# Redesigning a minibinder against an Arm DNA-binding domain-containing protein

The target is an Arm DNA-binding domain-containing protein from Bacteroidales.

Target sequence: MRSTFKILFYINRKKIKADGKTAILCRITIDGKSTAITTGEECKSSEWNSRQGMTTDKKTNQRIGKFRELRQFGIRWLWL

Starting binder: GPEEERRIKRALRILPLLGRIIAQQLRSKEGMSKSQAEIFLSIIRRILKNGGKDPEVRREGERLKRVLEKVLQ

Here is the predicted structure of the unmutated complex.
Amino acid sequence: MRSTFKILFYINRKKIKADGKTAILCRITIDGKSTAITTGEECKSSEWNSRQGMTTDKKTNQRIGKFRELRQFGIRWLWL
Amino acid sequence: GPEEERRIKRALRILPLLGRIIAQQLRSKEGMSKSQAEIFLSIIRRILKNGGKDPEVRREGERLKRVLEKVLQ
Repeated sequence: MRSTFKILFYINRKKIKADGKTAILCRITIDGKSTAITTGEECKSSEWNSRQGMTTDKKTNQRIGKFRELRQFGIRWLWL
Repeated sequence: GPEEERRIKRALRILPLLGRIIAQQLRSKEGMSKSQAEIFLSIIRRILKNGGKDPEVRREGERLKRVLEKVLQ
């Protein structure tokens, strides 16, 4: 059986703060088992693009980019 | 051989990233759950299987493994 490794960025639309901001989360799925971790970043829910997994703020997107390095590692998962 | 060297280089690239991500989650308000620790531990075990002959990979991989195992205790 081949191992799988997936990453998805999303926001929690049920915990939006008074200023309109919510946490950006990262879901890691390995072999059908998943968990979510915090990216440590926030964005206004109105500025989140769920199809792209991005917000409009370039610095925020850069900072969550370290978690995308896990995705690149996951592409090579079978080679480890 | 060249294949083993590539695996070691990948391990040395990803281990500092994993260390920072694990530390960030441990520092967070929620902390690290057992399901989160299990996911990270599966990653660390695979890195150690494929690159653990290298002393630096082994040292950093075993350090992170111990951290994660304490969450599971």

Every structure and binding outcome here comes from computation rather than experiment.

## Helix 1 and its neighbors on helix 2

The first design carries R20E. Put simply, it is predicted to stick more tightly than the starting binder. The binder's Arg20 has no steady partner, while Glu20 just grazes target Lys66. With so little contact, the likely benefit is electrostatic: a negative charge replaces a positive one near a lysine. This design becomes the baseline.

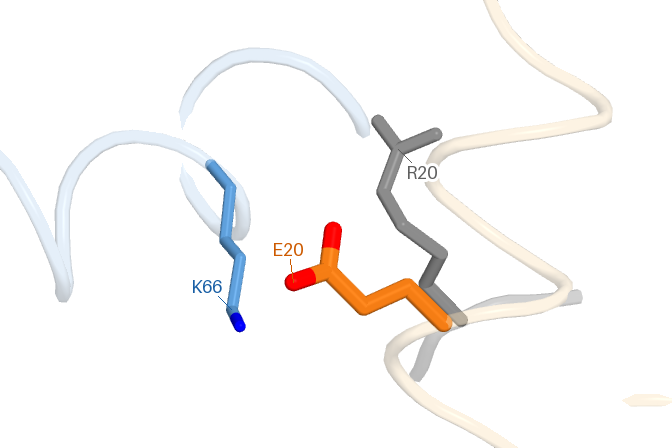
R20E beside target Lys66, with the old side chain gray, the new one orange and the target residue blue. These views use one predicted model apiece and draw its polar contacts as dashes; some don't hold up in repeat predictions, and the text doesn't count them.

Next, I14T/I21K/Q25N underperforms the baseline by a wide margin in predicted binding. In the baseline, Ile14 rests against target Leu70 and Phe73, Ile21 meets target Phe67, and Gln25 hydrogen-bonds to the backbone of target Thr38. The variant has no reliable pose, plausibly because two hydrophobic contacts turn polar and the shorter asparagine has less reach. The baseline stays.

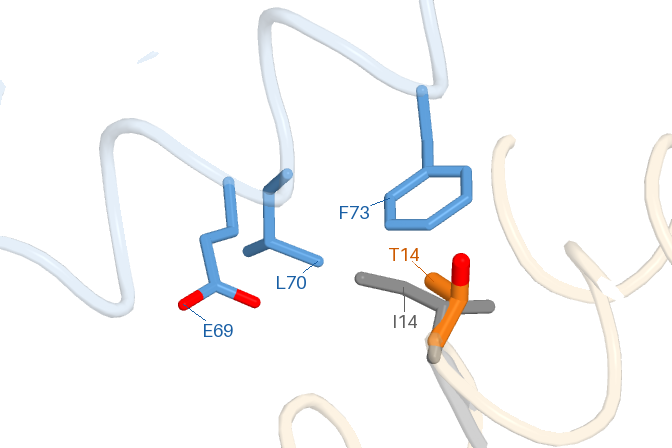
I14T laid onto the earlier pose, with target Glu69, Leu70 and Phe73.

If the binder undergoes L17P/Q25F/S35G, its complex is expected to form far less readily. The pose changes: Phe25 lies against target Ile28, Ile30 and Thr35, and the hydrogen bonds from Gln25 and Ser35 are gone. Proline and glycine both tend to destabilize helices, which may contribute. None is kept.

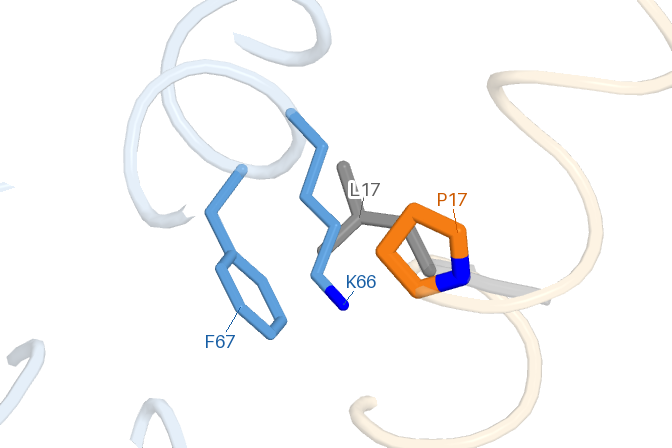
L17P near target Lys66 and Phe67, with the old binder laid onto the new pose.

For I21K/R46K, predicted binding is greatly weakened relative to the baseline, and no dependable pose emerges. Lys21 again puts a charge where isoleucine met target Phe67. Lys46 lacks the guanidinium group of an arginine that hydrogen-bonds to target Ser3 and leans on target Trp77. Either replacement could be responsible, and both are dropped.

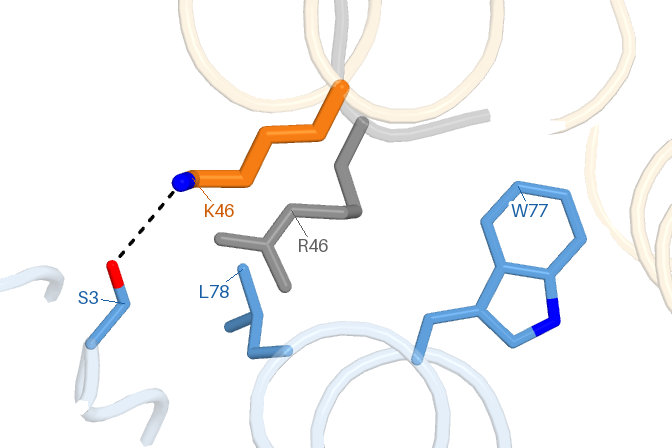
R46K with target Ser3, Trp77 and Leu78.

The R10L/L17A/I21F change badly hurts modelled binding. Leu10 contacts target Arg76 and Leu80 instead of Phe73 and Trp77, and Ala17 gives up most of leucine's contact with target Lys66 and Glu69. Phe21 reaches target Ile37 and Leu70 as well as Phe67, but the binder's Gln24 loses a backbone hydrogen bond to target Thr38. The larger ring may disturb its neighbors' fit. The baseline holds.

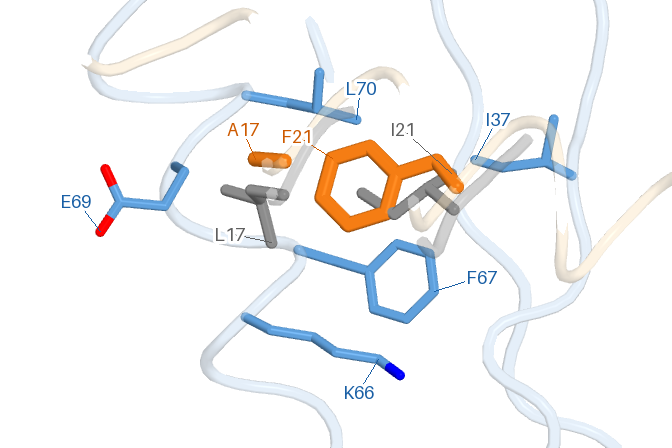
I21F and L17A with target Ile37, Lys66, Phe67, Glu69 and Leu70.

## Around target Phe5, Leu70 and Phe73

If we introduce I43F, the prediction is much looser binding. On helix 2, Ile43 nestles against target Phe5 and Ile30. Phe43 trades the latter for target Leu70 and Trp79, while the binder's Ser35 loses its hydrogen bond. This lone replacement suggests that the ring is too bulky for the helix to seat well, and it is discarded.

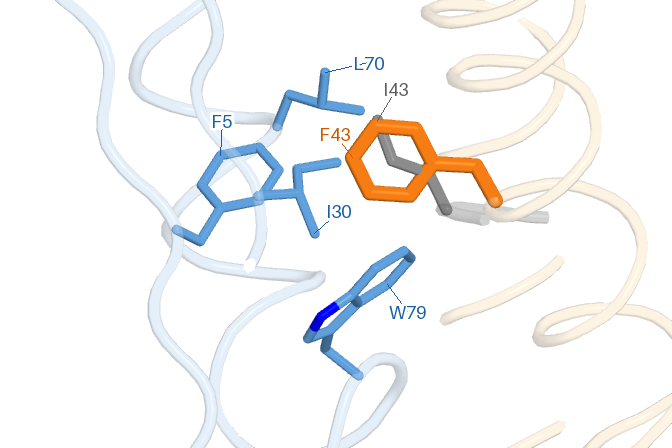
I43F among target Phe5, Ile30, Leu70 and Trp79.

I14M/L17I, put simply, makes the binder stick more tightly in the prediction. Met14 touches target Phe73, where isoleucine also touched Leu70. Ile17 keeps leucine's partners, target Lys66 and Glu69, and the binder's Glu20 now settles against that lysine. Both replacements preserve hydrophobicity while changing shape, so a finer fit is plausible. Both join the baseline.

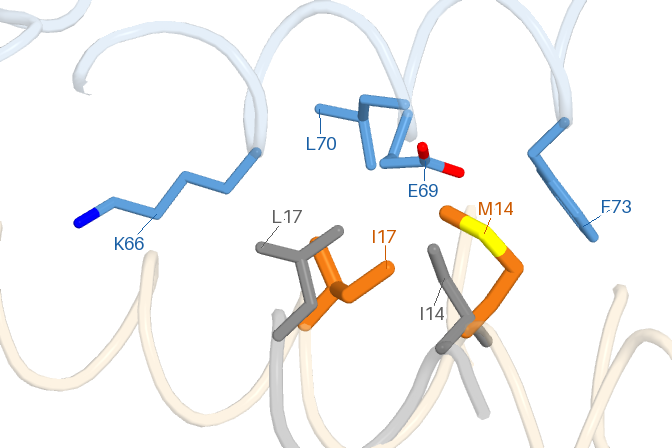
I14M and L17I with target Lys66, Glu69, Leu70 and Phe73.

E3I/I43F falls far short of this new baseline in computed binding. Binder position 3 makes no steady contact before or after. Phe43 retains target Phe5 and Ile30 this time and adds Leu70, so the contacts alone don't explain the drop. Its earlier result makes I43F the likelier cause. Neither is carried forward.

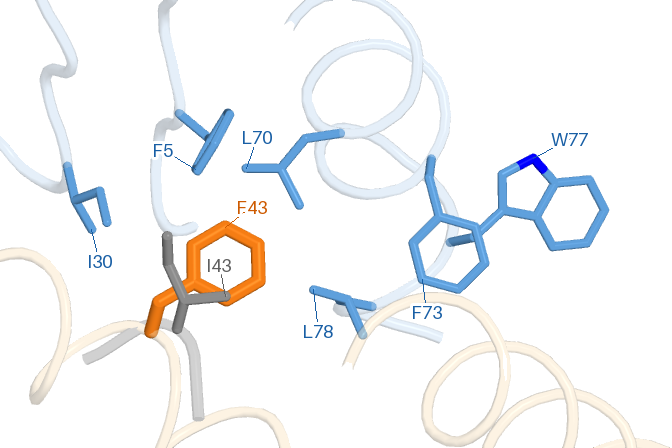
I43F with target Phe5, Ile30, Leu70, Phe73, Trp77 and Leu78.

## The target's strands and the adjoining loop

With Q24L/S42I/N50R, the complex is predicted to form more readily. Position 24 gives up hydrogen bonds to target Thr39 and Lys66, and its leucine lies along target Thr38, Thr39 and Gly40. Ile42 covers target Ile30 and Trp77, where serine only skimmed Ile30. Arg50 makes fuller contact with target Leu80, and the binder's Glu38 gains a salt bridge to target Lys33. Burying more nonpolar surface may outweigh the lost hydrogen bonds, though no single replacement can be credited. All three enter the baseline.

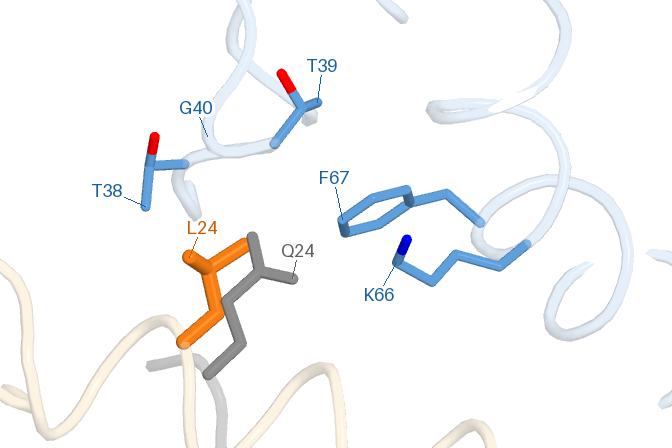
Q24L with target Thr38, Thr39, Gly40, Lys66 and Phe67.

For S35K/Q36L/E38D, the computed verdict is much weaker binding. Lys35 hydrogen-bonds to the backbone of target Ser34, replacing serine's bond to target Thr35. Leu36 stays against target Thr35 and Ile37 but cannot supply glutamine's hydrogen bond to the Ala36 backbone. The shorter Asp38 loses the salt bridge to target Lys33. This strand seems to favor polar groups with suitable reach, and the baseline stands.

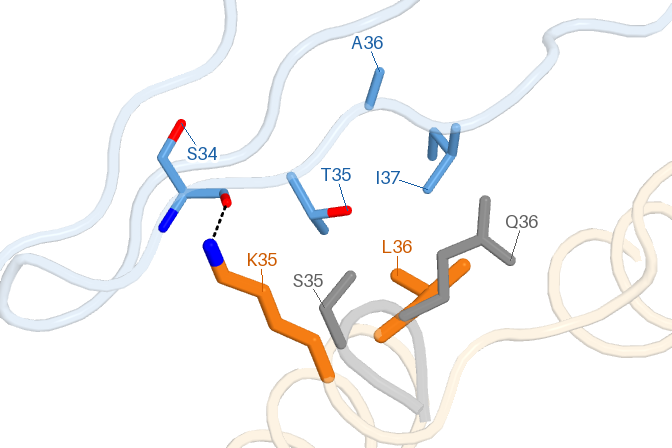
Q36L and S35K along target Ser34, Thr35, Ala36 and Ile37.

The E20Q/I39E change is predicted to hurt binding severely, leaving no trustworthy pose. The binder's Ile39 sits among target Ile28, Ile30, Lys33 and Thr35, and burying a carboxylate beside those isoleucines is probably costly despite the lysine. Gln20 also removes the negative charge near target Lys66. Both are set aside.

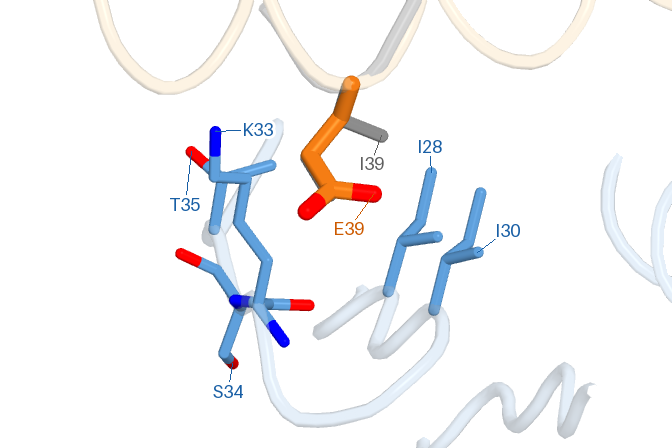
I39E laid onto the earlier pose, with target Ile28, Ile30, Lys33, Ser34 and Thr35.

## The Trp77 region and the strand face

If we introduce L18Y/R46M, we can expect looser binding. Tyr18 touches target Leu70 just as leucine does. Met46 contacts target Trp77 and Leu78 but cannot keep arginine's hydrogen bond to the Trp77 backbone. The binder also loses its Ile17 contacts and Glu38 salt bridge, suggesting a disturbance across both helices. The baseline is unchanged.

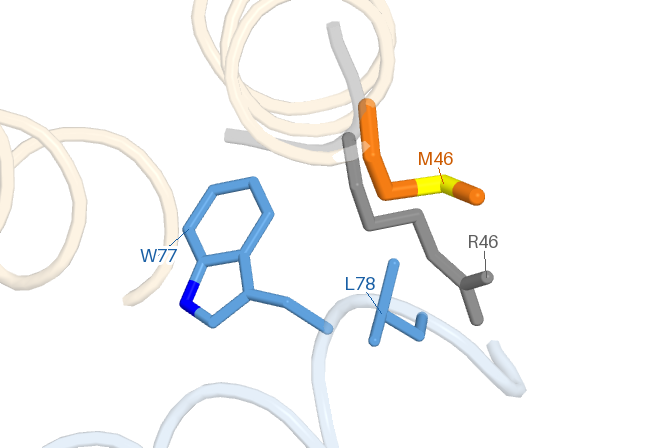
R46M beside target Trp77 and Leu78.

In plain terms, Q25Y/Q36Y/R50F makes the modelled binder stick far less tightly, with no convincing pose. Gln25 and Gln36 hydrogen-bond to the target backbone at Thr38 and Ala36, a geometry that bulky tyrosines are unlikely to reproduce. Phe50 replaces the arginine beside target Leu80, and its share cannot be separated. None is retained.

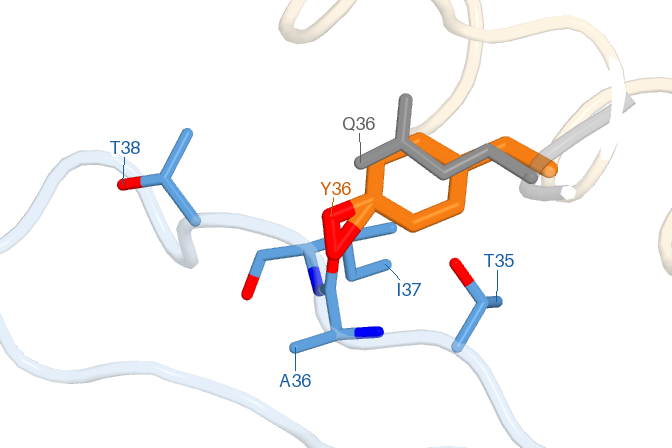
Q36Y with target Thr35, Ala36, Ile37 and Thr38.

R10M/L26M outperforms the baseline in predicted binding. Arg10 touches target Phe73 but sits near the like charge of target Arg76. Met10 removes that pairing and lies against target Phe73 and Trp77, aromatic partners that suit methionine. The binder's Ile42 and Ile43 gain contact with target Trp79, and Arg46 bonds to target Ser3, although the Glu38 salt bridge goes. Position 26 has no steady target contact either way, so R10M is the likelier contributor, though it is not tested alone. Both are kept.

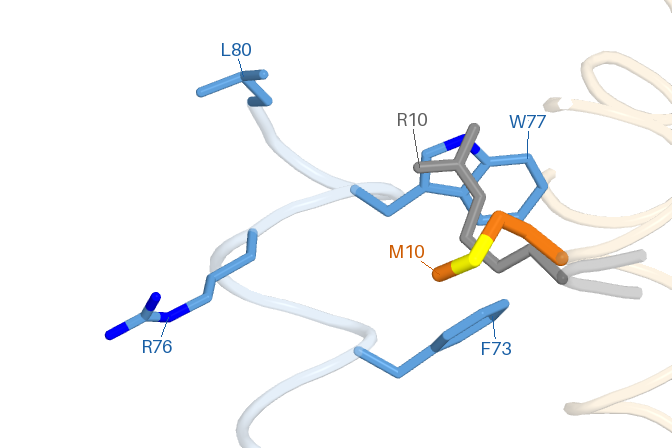
R10M with target Phe73, Arg76, Trp77 and Leu80.

After I39F/F40Y, the complex is expected to form much less readily. Phe39 keeps most of isoleucine's partners, and Tyr40 still meets target Ile37. On helix 1, Glu20 gains a salt bridge to target Lys66, but Ile17 and Ile21 lose touch with that lysine, and Gln25 with target Ile37. Extra bulk on helix 2 may unseat helix 1. The baseline remains.

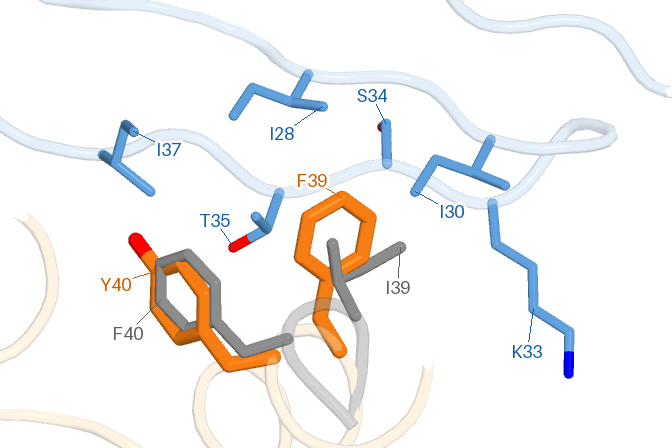
I39F and F40Y with target Ile28, Ile30, Lys33, Ser34, Thr35 and Ile37.

For S35E/R50K, predicted binding is about unchanged. Glu35 merely brushes target Thr35, losing serine's hydrogen bond, while Lys50 preserves arginine's bond to the backbone of target Trp77 and adds contact with Leu78. The salt bridge from Glu38 to target Lys33 returns, so small gains and losses may cancel. Neither replacement is adopted.

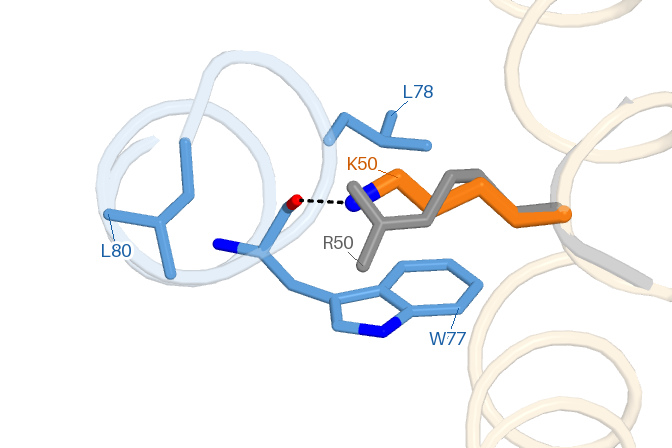
R50K with target Trp77, Leu78 and Leu80.

## What this target wants from a binder

The best design carries R10M/I14M/L17I/R20E/Q24L/L26M/S42I/N50R. It has a confidently modelled interface and is predicted to bind far better than the starting binder.

Final sequence: GPEEERRIKMALRMLPILGEIIALQMRSKEGMSKSQAEIFLIIIRRILKRGGKDPEVRREGERLKRVLEKVLQ

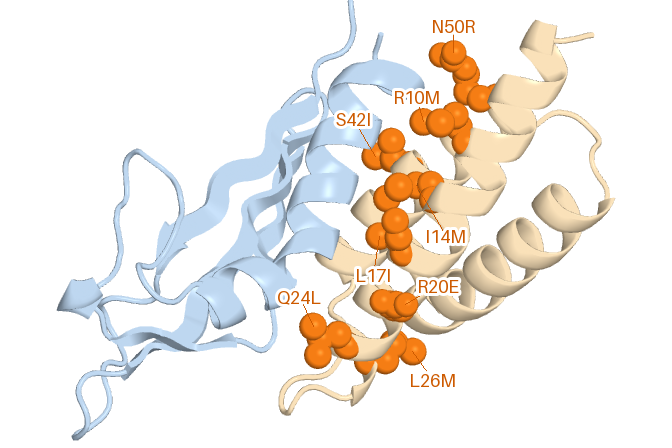
The final complex, with the target pale blue, the binder pale orange and side chains that differ from the start as orange spheres.

On helix 1, the predictions favor nonpolar, nonaromatic side chains. Met10 and Met14 cover target Phe73, Ile17 and Ile21 lie along the target helix from Lys66 to Leu70, and Leu24 meets the target loop at Thr39. Near target Lys66, glutamate is preferred to arginine at binder position 20.

On helix 2, they favor isoleucines at 39, 42 and 43 around target Ile30, and long hydrogen-bond donors at 46 and 50 for the target backbone at Leu78 and Trp77. They also favor keeping the binder's Gln25 and Gln36, which bond to the target strand's backbone. Glutamate at 35 and lysine at 50 are tolerated together.

The clearest thing to avoid is phenylalanine at 43. Designs with several replacements also argue, less directly, against charges at 21 or 39, aromatic rings at 21, 25, 36 or 39, and helix-breaking residues within the interface.